# Mutating a nanobody against an Aeromonas DUF2931 family protein

A proline flanked by tyrosine and isoleucine marks this site on the target, a DUF2931 family protein from Aeromonas. The binder is a 124-residue nanobody, numbered sequentially along its chain. All structures and binding effects here are computed, and none has been tested experimentally.

Target: MKDKDYRWRLAKGRYFEGQPVPDKVEIEWVSYHDKKRYGITLELPKDLGKQMAQRYRINGDQVKQRNSIGIGLAPGGYVEVFLRRAGELPDVLVASGMAHEVTNDWYDKKVPLDNQYQERWASFDKNFRPYYDKYPIPTGEAWAPIMDAYRAAQPKTDTDPVN

Starting binder: EVQLVESGGGLVRAGGSLRLSCAASLRTPRIVILRMGWFRQDPGKEREFVAAIVMLAPTISYPDSVKGRFTISKDNARNAVYLQMNNLKPEDTAVYYCAVELLGRGGFGEFNYWGQGTQVTVSS

This is the structural model for those sequences.
């Protein structure tokens, strides 16, 4: 395991070609930075399907549309949901929020999280935490303006809509 | 591409103060700076971390050796950072380097661009 991407994690995306779009997402994950399990339910825009169906002419003649939903996870519980066409269209934020610590363990309600993750905590603390102590990372809502800037800096290839 | 221009180094007596400045010039507006920082280096040794600040968040870090004496600050409009160094000691003598990490995919271990350095000399 390398020391990258413990600061911002792109969760597995889902491709939507010809499929109904979800109206919400339920997200749980374990943060190694915080040694906590986070959970959140985010409502998605009612027009999500229309947004994903919008096509754009790029690179002269190519016609592309956003075909996946990405989920970004950050230390402190900040979560983003965004539409993407990786490498071809800029990301579009469609939901965000602050997850809460969840203490219920749906696997075994009597086993503390630390007991389940003890070896993972130890490995992270040995191999990665010294680096992050030396070089500060943002946490929680501090990620919002950072990711807004990231999206604003992406090439604006979605300026020529076609229907 | 990023170019860094450091200034403010010089010779000062122990107990004195200096203020270092570093401005980043961005080749394209598409570049977003995540962090800026200061490192220092004696000849023949590895660079030592001195201070870092996240440009779009209030996150700041210092090692114990400079806490309470050094203060990093930023000016986002100019893509600049400053290092106020107070109560300077002879052991603070070094070449001070400004460094920048660009926002993108990858870990926090990539200060991608470095300045040429500015000499700070503290005499007793």
């Amino acid at each position: 395991m390398k020391d990258k991407d413990y600061r911002w994690r792109l969760a597995k995306g889902r491709y939507f070609e010809g499929q109904p779009v979800p109206d919400k997402v339920e997200i749980e994950w374990v943060s190694y930075h915080d040694k906590k399990r986070y959970g959140i339910t985010l409502e998605l825009p009612k027009d999500l399907g229309k947004q994903m169906a919008q096509r754009y002419r790029i690179n002269g003649d190519q016609v592309k549309q956003r075909n996946s939903i990405g989920i970004g996870l950050a230390p402190g519980g900040y979560v983003e949901v965004f539409l993407r066409r990786a490498g071809e269209l800029p990301d579009v934020l469609v939901a965000s929020g602050m997850a809460h610590e969840v203490t219920n363990d749906w696997y075994d309600k009597k086993v503390p999280l630390d007991n389940q993750y003890q070896e993972r905590w130890a490995s992270f603390d040995k191999n990665f935490r010294p680096y992050y102590d030396k070089y500060p990372i943002p946490t929680g809502e501090a990620w919002a303006p950072i990711m807004d800037a990231y999206r604003a800096a992406q090439p604006k290839t979605d300026t020529d809509p076609v229907n | 591409e990023v170019q860094l221009v450091e200034s403010g180094g010089g010779l000062v007596r122990a107990g004195g103060s200096l203020r270092l400045s570093c401005a980043a010039s961005l080749r394209t507006p598409r570049i977003v700076i995540l962090r800026m920082g200061w490192f220092r280096q004696d000849p023949g040794k590895e660079r030592e971390f001195v201070a870092a600040i996240v440009m779009l968040a209030p996150t700041i870090s210092y090692p114990d050796s400079v806490k309470g004496r050094f203060t990093i600050s930023k000016d986002n409009a100019r893509n600049a950072v400053y290092l106020q160094m107070n109560n300077l000691k002879p052991e603070d003598t070094a070449v001070y380097y400004c460094a920048v990490e660009l926002l993108g995919r990858g870990g926090f271990g990539e200060f991608n661009y470095w300045g040429q350095g500015t000499q700070v000399t503290v005499s007793s």

That proline, target Pro136, lies in a loop between helices that the binder meets with CDR1, CDR2, CDR3 and its framework. Each mutant is built on the best design so far and compared with it. Mutated residues are always the binder's, and the residues they touch are the target's.

## Glutamine in place of Arg35, glycine in place of Arg105, tyrosine in place of Phe111

Arg35 in CDR1 hydrogen-bonds to the Pro136 backbone. In CDR3, Phe111 rests on Tyr135 and Arg105 has no stable partner. Predicted verdict: strongly destabilizing for binding. No reliable pose emerges, so the cause stays open.

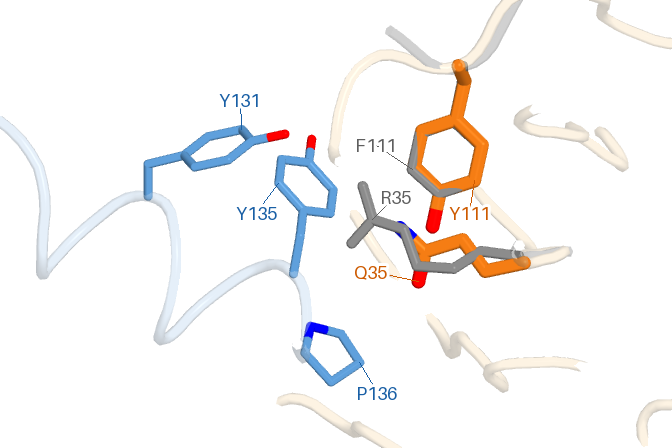
Gln35 and Tyr111 overlaid on the earlier pose near Tyr135 and Pro136, with old side chains gray, new ones orange and target residues blue. Each close-up shows one of several predicted models, with close polar atoms joined by dashes; a bond that most other predictions lack is treated as absent in the text.

## Tyrosine in place of Ala52, isoleucine in place of Thr59, tryptophan in place of Gly104

Ala52 and Thr59 in CDR2 lie against Pro136, while Gly104 in CDR3 grazes Tyr150. The mutant's modelled grip loosens. Its placement is uncertain, but three larger side chains may crowd the interface.

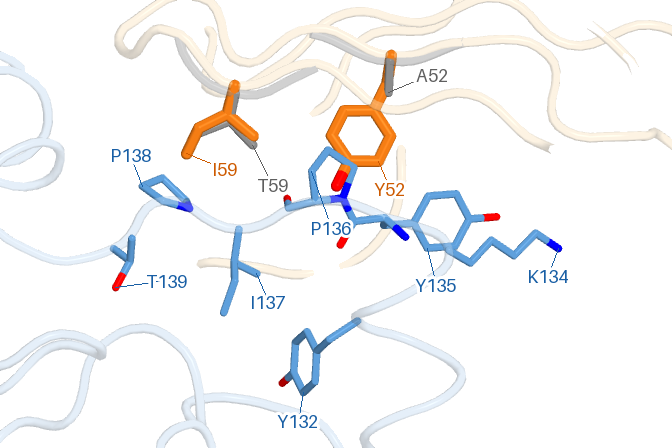
Ile59 and Tyr52 overlaid on the earlier pose beside target Tyr135 to Pro138.

## Tyrosine in place of Leu56, lysine in place of Arg105, leucine in place of Phe108

Leu56 in CDR2 contacts Ile146, and Arg105 is free. Phe108 in CDR3 meets Arg7, Tyr131 and Tyr132, with a backbone hydrogen bond to Tyr131. Predicted association is heavily disfavored. No dependable pose results, though leucine may fit poorly where a flat ring met arginine and aromatics.

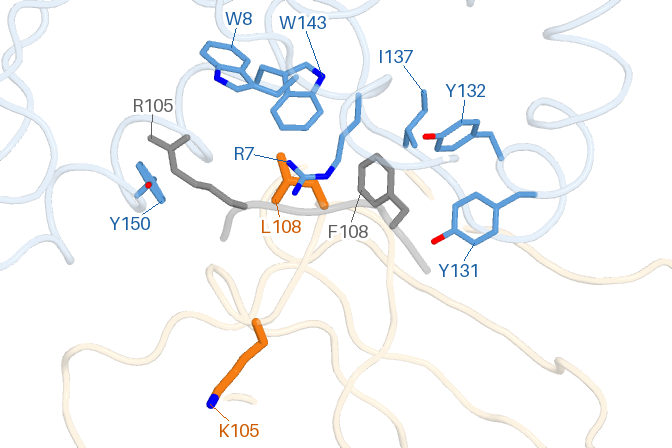
Leu108 and Lys105 on the earlier pose, with target Arg7, Tyr131 and Tyr132.

## Histidine in place of Arg35, leucine in place of Arg105, isoleucine in place of Phe111

Arg35 bonds to Pro136, Phe111 touches Tyr135, and Arg105 lacks a partner. The modelled complex weakens greatly and has no clear geometry. Lost ring packing on Tyr135 could contribute.

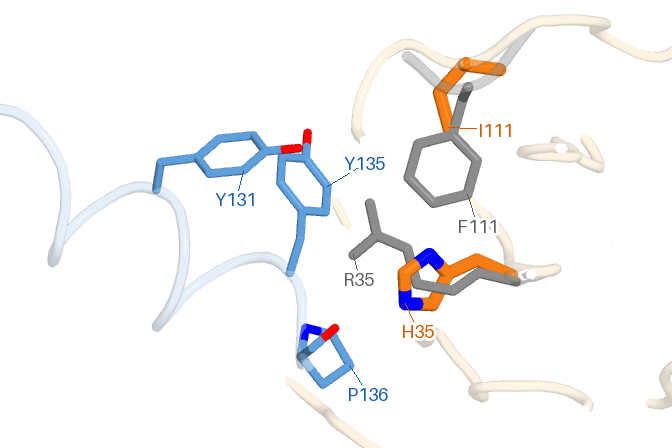
His35 and Ile111 on the earlier pose near target Tyr135 and Pro136.

## Lysine in place of Arg30, phenylalanine in place of Ser61, tyrosine in place of Gly109

Arg30 in CDR1 brushes Ala153 and Pro155, Ser61 in CDR2 touches Pro136, and the Gly109 backbone in CDR3 bonds to Tyr131. These mutations sharply impair predicted binding. The pose is unresolved, and the two small residues may leave little room for rings.

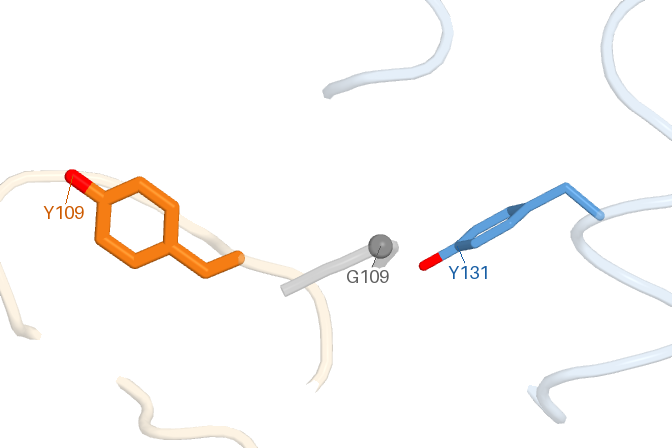
Tyr109 on the earlier pose beside target Tyr131.

## Tyrosine in place of Ala57, isoleucine in place of Leu103, glutamate in place of Gly106

Ala57 in CDR2 skims Ala142 and Ile146. In CDR3, Leu103 lies on Ile146 and Tyr150, and Gly106 makes no lasting contact. Computed verdict: destabilizing. The pose is doubtful, but isoleucine's earlier branching might suit the helix less well.

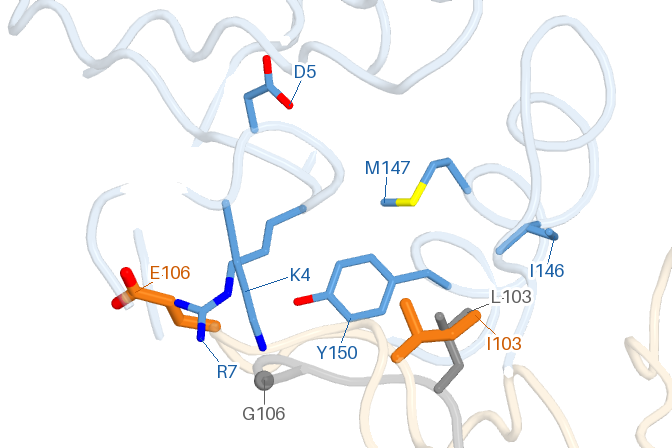
Ile103 and Glu106 with target Lys4, Arg7, Ile146 and Tyr150.

## Phenylalanine in place of Val32, phenylalanine in place of Thr59, tryptophan in place of Gly107

Val32 in CDR1 meets Ala149, Thr59 meets Pro136, and Gly107 in CDR3 is unengaged. The predicted grip loosens drastically. No trustworthy pose appears, and added bulk is again a plausible cause.

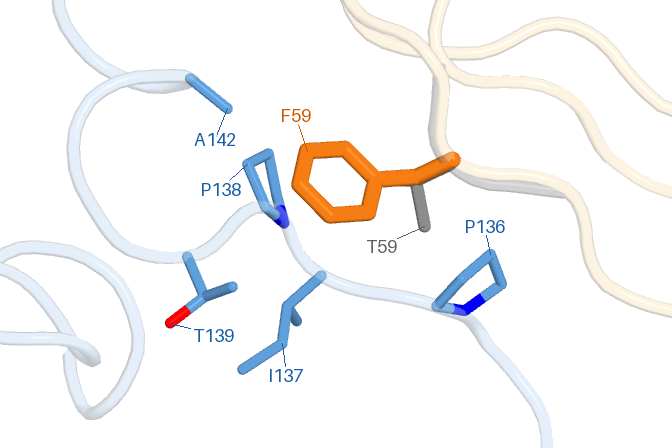
Phe59 on the earlier pose beside target Pro136 to Thr139.

## Tryptophan in place of Arg30, phenylalanine in place of Arg35, histidine in place of Gly104

Arg30 only brushes Ala153 and Pro155, Arg35 bonds to Pro136, and Gly104 grazes Tyr150. Predicted association is favored, and this mutant becomes the best design so far.

The pose shifts. Trp30 hydrogen-bonds to the Gly87 backbone and spreads over Gly87 to Pro90, Gln154 and Pro155. Phe35 lies on Ile137 and Pro138, while His104 finds no steady partner. Binder Val32 moves from Ala149 to Tyr150, and binder Leu34 and Leu103 leave Ile146. Broad rings against proline-rich surfaces probably help, though no mutation is tested alone.

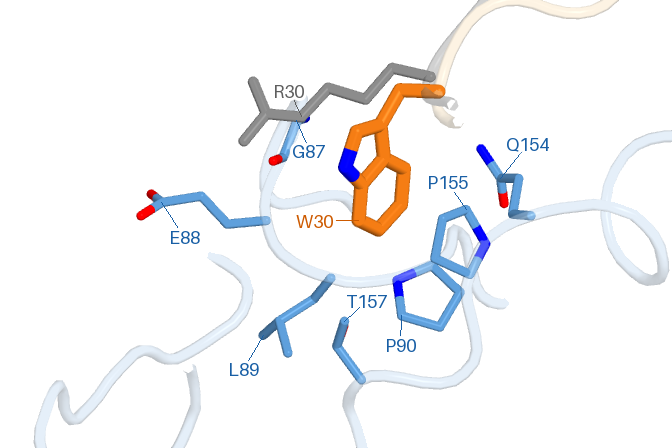
Trp30 with target Gly87 to Pro90, Gln154 and Pro155, the old binder overlaid on the new pose.

## Arginine in place of Trp30, arginine in place of Ile31, isoleucine in place of Val54

Trp30 holds its broad patch around Gly87 and Pro155, neighboring Ile31 has no partner, and Val54 in CDR2 touches Pro136. The computed complex weakens severely, with no settled pose. Losing the indole's packing is a likely contributor.

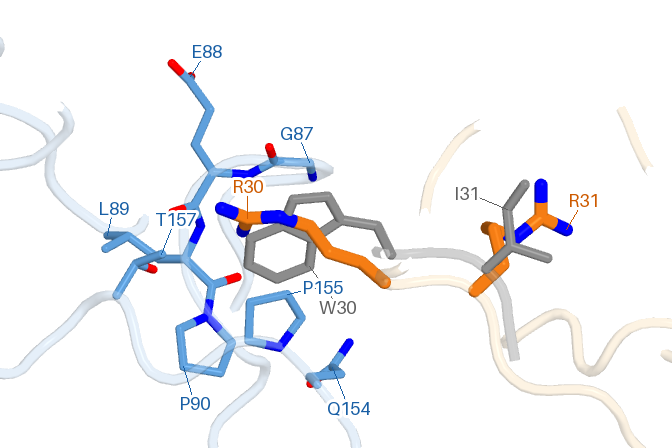
Arg30 and Arg31 on the earlier pose near target Gly87 and Pro155.

## Serine in place of Ala57, tyrosine in place of Ser61, threonine in place of Leu103

Ala57 now contacts Ile146, Ser61 contacts Pro136, and Leu103 contacts Met147 and Tyr150. The mutations greatly impair modelled binding. Placement is unreliable, but serine and threonine would bring hydroxyls to a largely nonpolar helix face.

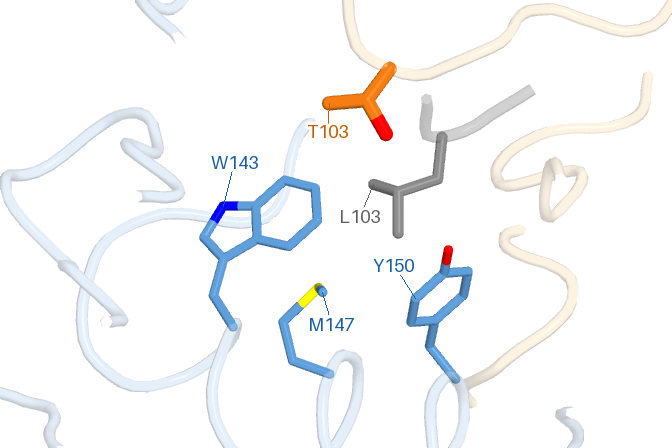
Thr103 on the earlier pose with target Trp143, Met147 and Tyr150.

## Isoleucine in place of Ala52, lysine in place of Val54, leucine in place of Phe111

Ala52 and Val54 touch Pro136, and Phe111 touches Tyr135. Predicted verdict: strongly destabilizing. No convincing pose forms, and burying lysine's charge against this loop could be costly.

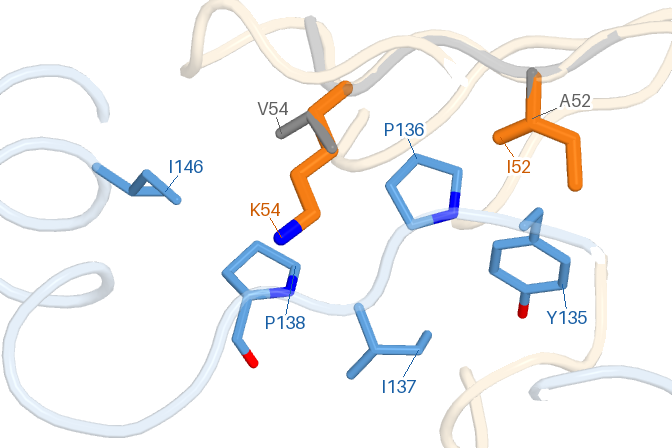
Lys54 and Ile52 on the earlier pose beside target Tyr135 to Pro138.

## Aspartate in place of Thr59, proline in place of Ser61, tyrosine in place of Phe111

Thr59 and Ser61 sit against Pro136, and Phe111 against Tyr135. The computed grip loosens greatly, leaving the pose undefined. Aspartate brings charge to a nonpolar ring, and proline may distort the binder's strand.

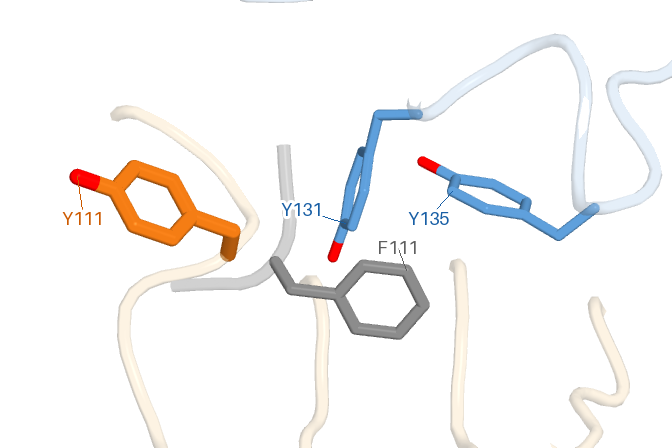
Tyr111 on the earlier pose near target Tyr131 and Tyr135.

## Arginine in place of Trp30, phenylalanine in place of Leu103, tyrosine in place of Phe111

Trp30 spans the Gly87 and Pro155 patch, Leu103 meets Met147 and Tyr150, and Phe111 meets Tyr135. Modelled association is strongly disfavored. Without a credible pose the cause is unclear, though each mutation disturbs an existing packing contact.

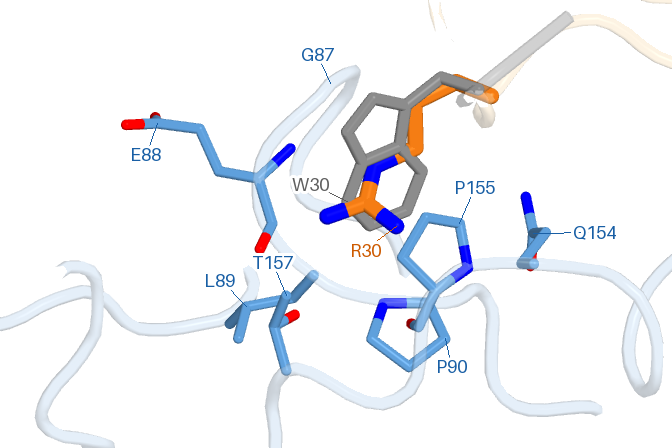
Arg30 on the earlier pose with target Gly87 to Pro90 and Pro155.

## Valine in place of Pro29, leucine in place of Ser61, tyrosine in place of Gly109

Pro29 in CDR1 touches Pro155, Ser61 touches Pro136, and Gly109 now only skims Tyr131, Tyr132, Tyr135 and Ile137. The predicted complex weakens.

Val29 keeps Pro155, and Tyr109 reaches Tyr6 while its backbone bonds to Tyr132. Leu61, however, merely grazes Tyr135 and Pro136, and binder Val54 and Leu56 lose Pro136 and Ile146. The loosening of CDR2 probably outweighs the new contacts.

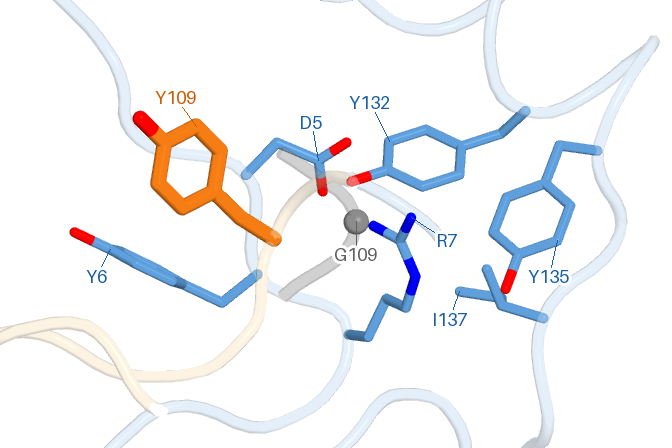
Tyr109 with target Tyr6, Tyr132, Tyr135 and Ile137.

## Glycine in place of Ala52, glycine in place of Leu56, tyrosine in place of Gly109

Ala52 meets Pro136, Leu56 covers Ile146, Ala149 and Tyr150, and Gly109 lightly touches the Tyr131 to Ile137 stretch. These mutations badly impair predicted binding. No firm pose is found, and two glycines likely cost CDR2 both packing and rigidity.

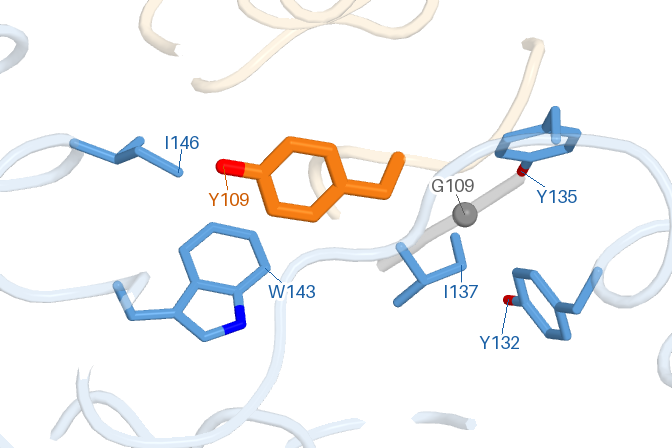
Tyr109 on the earlier pose near target Tyr132, Tyr135 and Ile137.

## Tyrosine in place of Leu34, arginine in place of Phe35, isoleucine in place of Val54

Leu34 in CDR1 contacts Trp143, Phe35 contacts Ile137 and Pro138, and Val54 contacts Pro136. Computed verdict: strongly stabilizing. This mutant becomes the best design so far.

The pose shifts again. Tyr34 lies on Pro138 and Ile146, and Ile54 on Ile137 and Pro138. The restored Arg35 rests on Tyr135 and hydrogen-bonds to the Tyr135 and Pro136 backbone, despite nearing the like-charged target Arg7. Binder Trp30 loses its bond to Gly87 but keeps Pro155.

The gain plausibly comes from covering the loop's nonpolar side chains while bonding its carbonyls. Ile54 also appeared in an unfavorable mutant, so its value may depend on its neighbors.

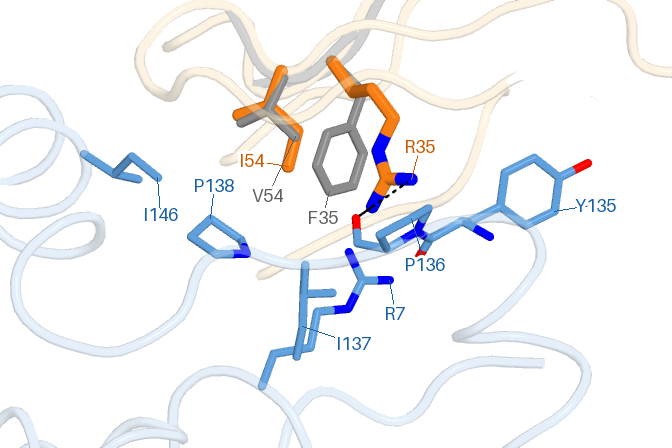
Arg35 and Ile54 with target Arg7 and Tyr135 to Pro138, the old binder overlaid on the new pose.

## Arginine in place of Trp30, leucine in place of Tyr34, tryptophan in place of His104

Trp30 touches Pro155, Tyr34 bridges Pro138 and Ile146, and His104 grazes Tyr150. The predicted grip loosens sharply.

Arg30 keeps Pro155, Leu34 moves to Arg7 and Trp143, and Trp104 meets Trp8 and Tyr150. Binder Val32 loses Ala149 and binder Ile54 loses Ile137. New CDR3 contacts apparently cannot make up for this lost packing.

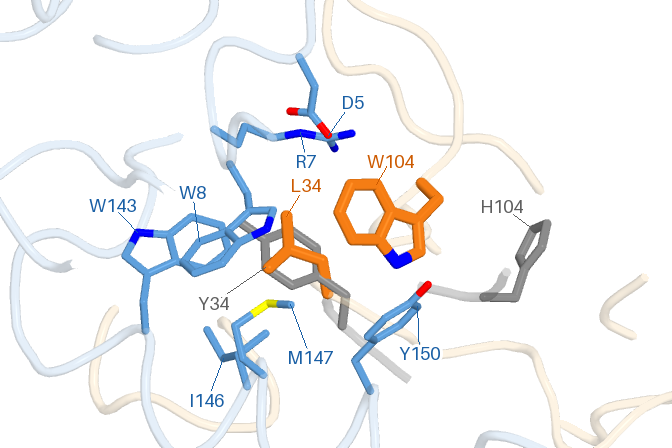
Leu34 and Trp104 with target Arg7, Trp8, Trp143 and Tyr150.

## What the target wants from a binder

The best design overall carries Trp30, Tyr34, Ile54 and His104, with the original Arg35 restored. Its modelled interface is confident, and it is predicted to bind far better than the start.

Final binder: EVQLVESGGGLVRAGGSLRLSCAASLRTPWIVIYRMGWFRQDPGKEREFVAAIIMLAPTISYPDSVKGRFTISKDNARNAVYLQMNNLKPEDTAVYYCAVELLHRGGFGEFNYWGQGTQVTVSS

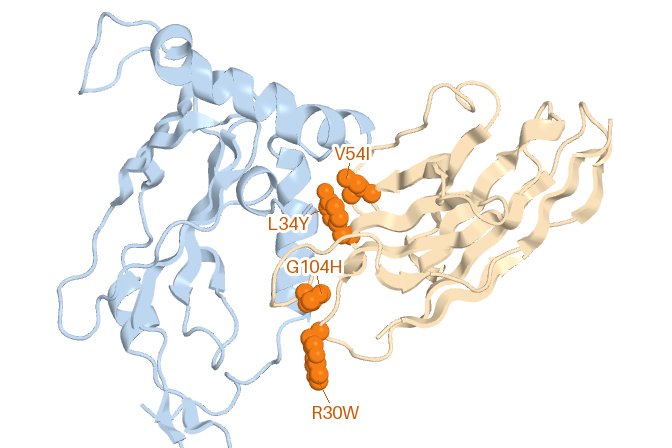
The final complex, with the target pale blue, the binder pale orange and side chains that differ from the start as orange spheres.

The predictions favor a binder that wraps the target's Tyr135 to Pro138 loop. Binder Arg35 donates hydrogen bonds to its backbone, Phe49 and Phe111 set rings against Tyr135, and Tyr34 and Ile54 cover Pro138. Small residues suit binder positions 59 and 61 beside Pro136.

On the neighboring target helix, the models favor aliphatic side chains: binder Val32 on Ala149, Leu56 on Ile146 and Leu103 on Tyr150. At the edges, binder Trp30 meets Pro155, binder Glu101 forms a salt bridge with Arg7, and binder Phe108 contacts Arg7, Trp8 and Trp143.

The predictions argue against added bulk at binder positions 52, 59, 61 and 109, charge at 54 or 59, and replacing Trp30, Leu103 or Phe111. Every mutant carries three mutations, so these preferences remain inferences from combinations.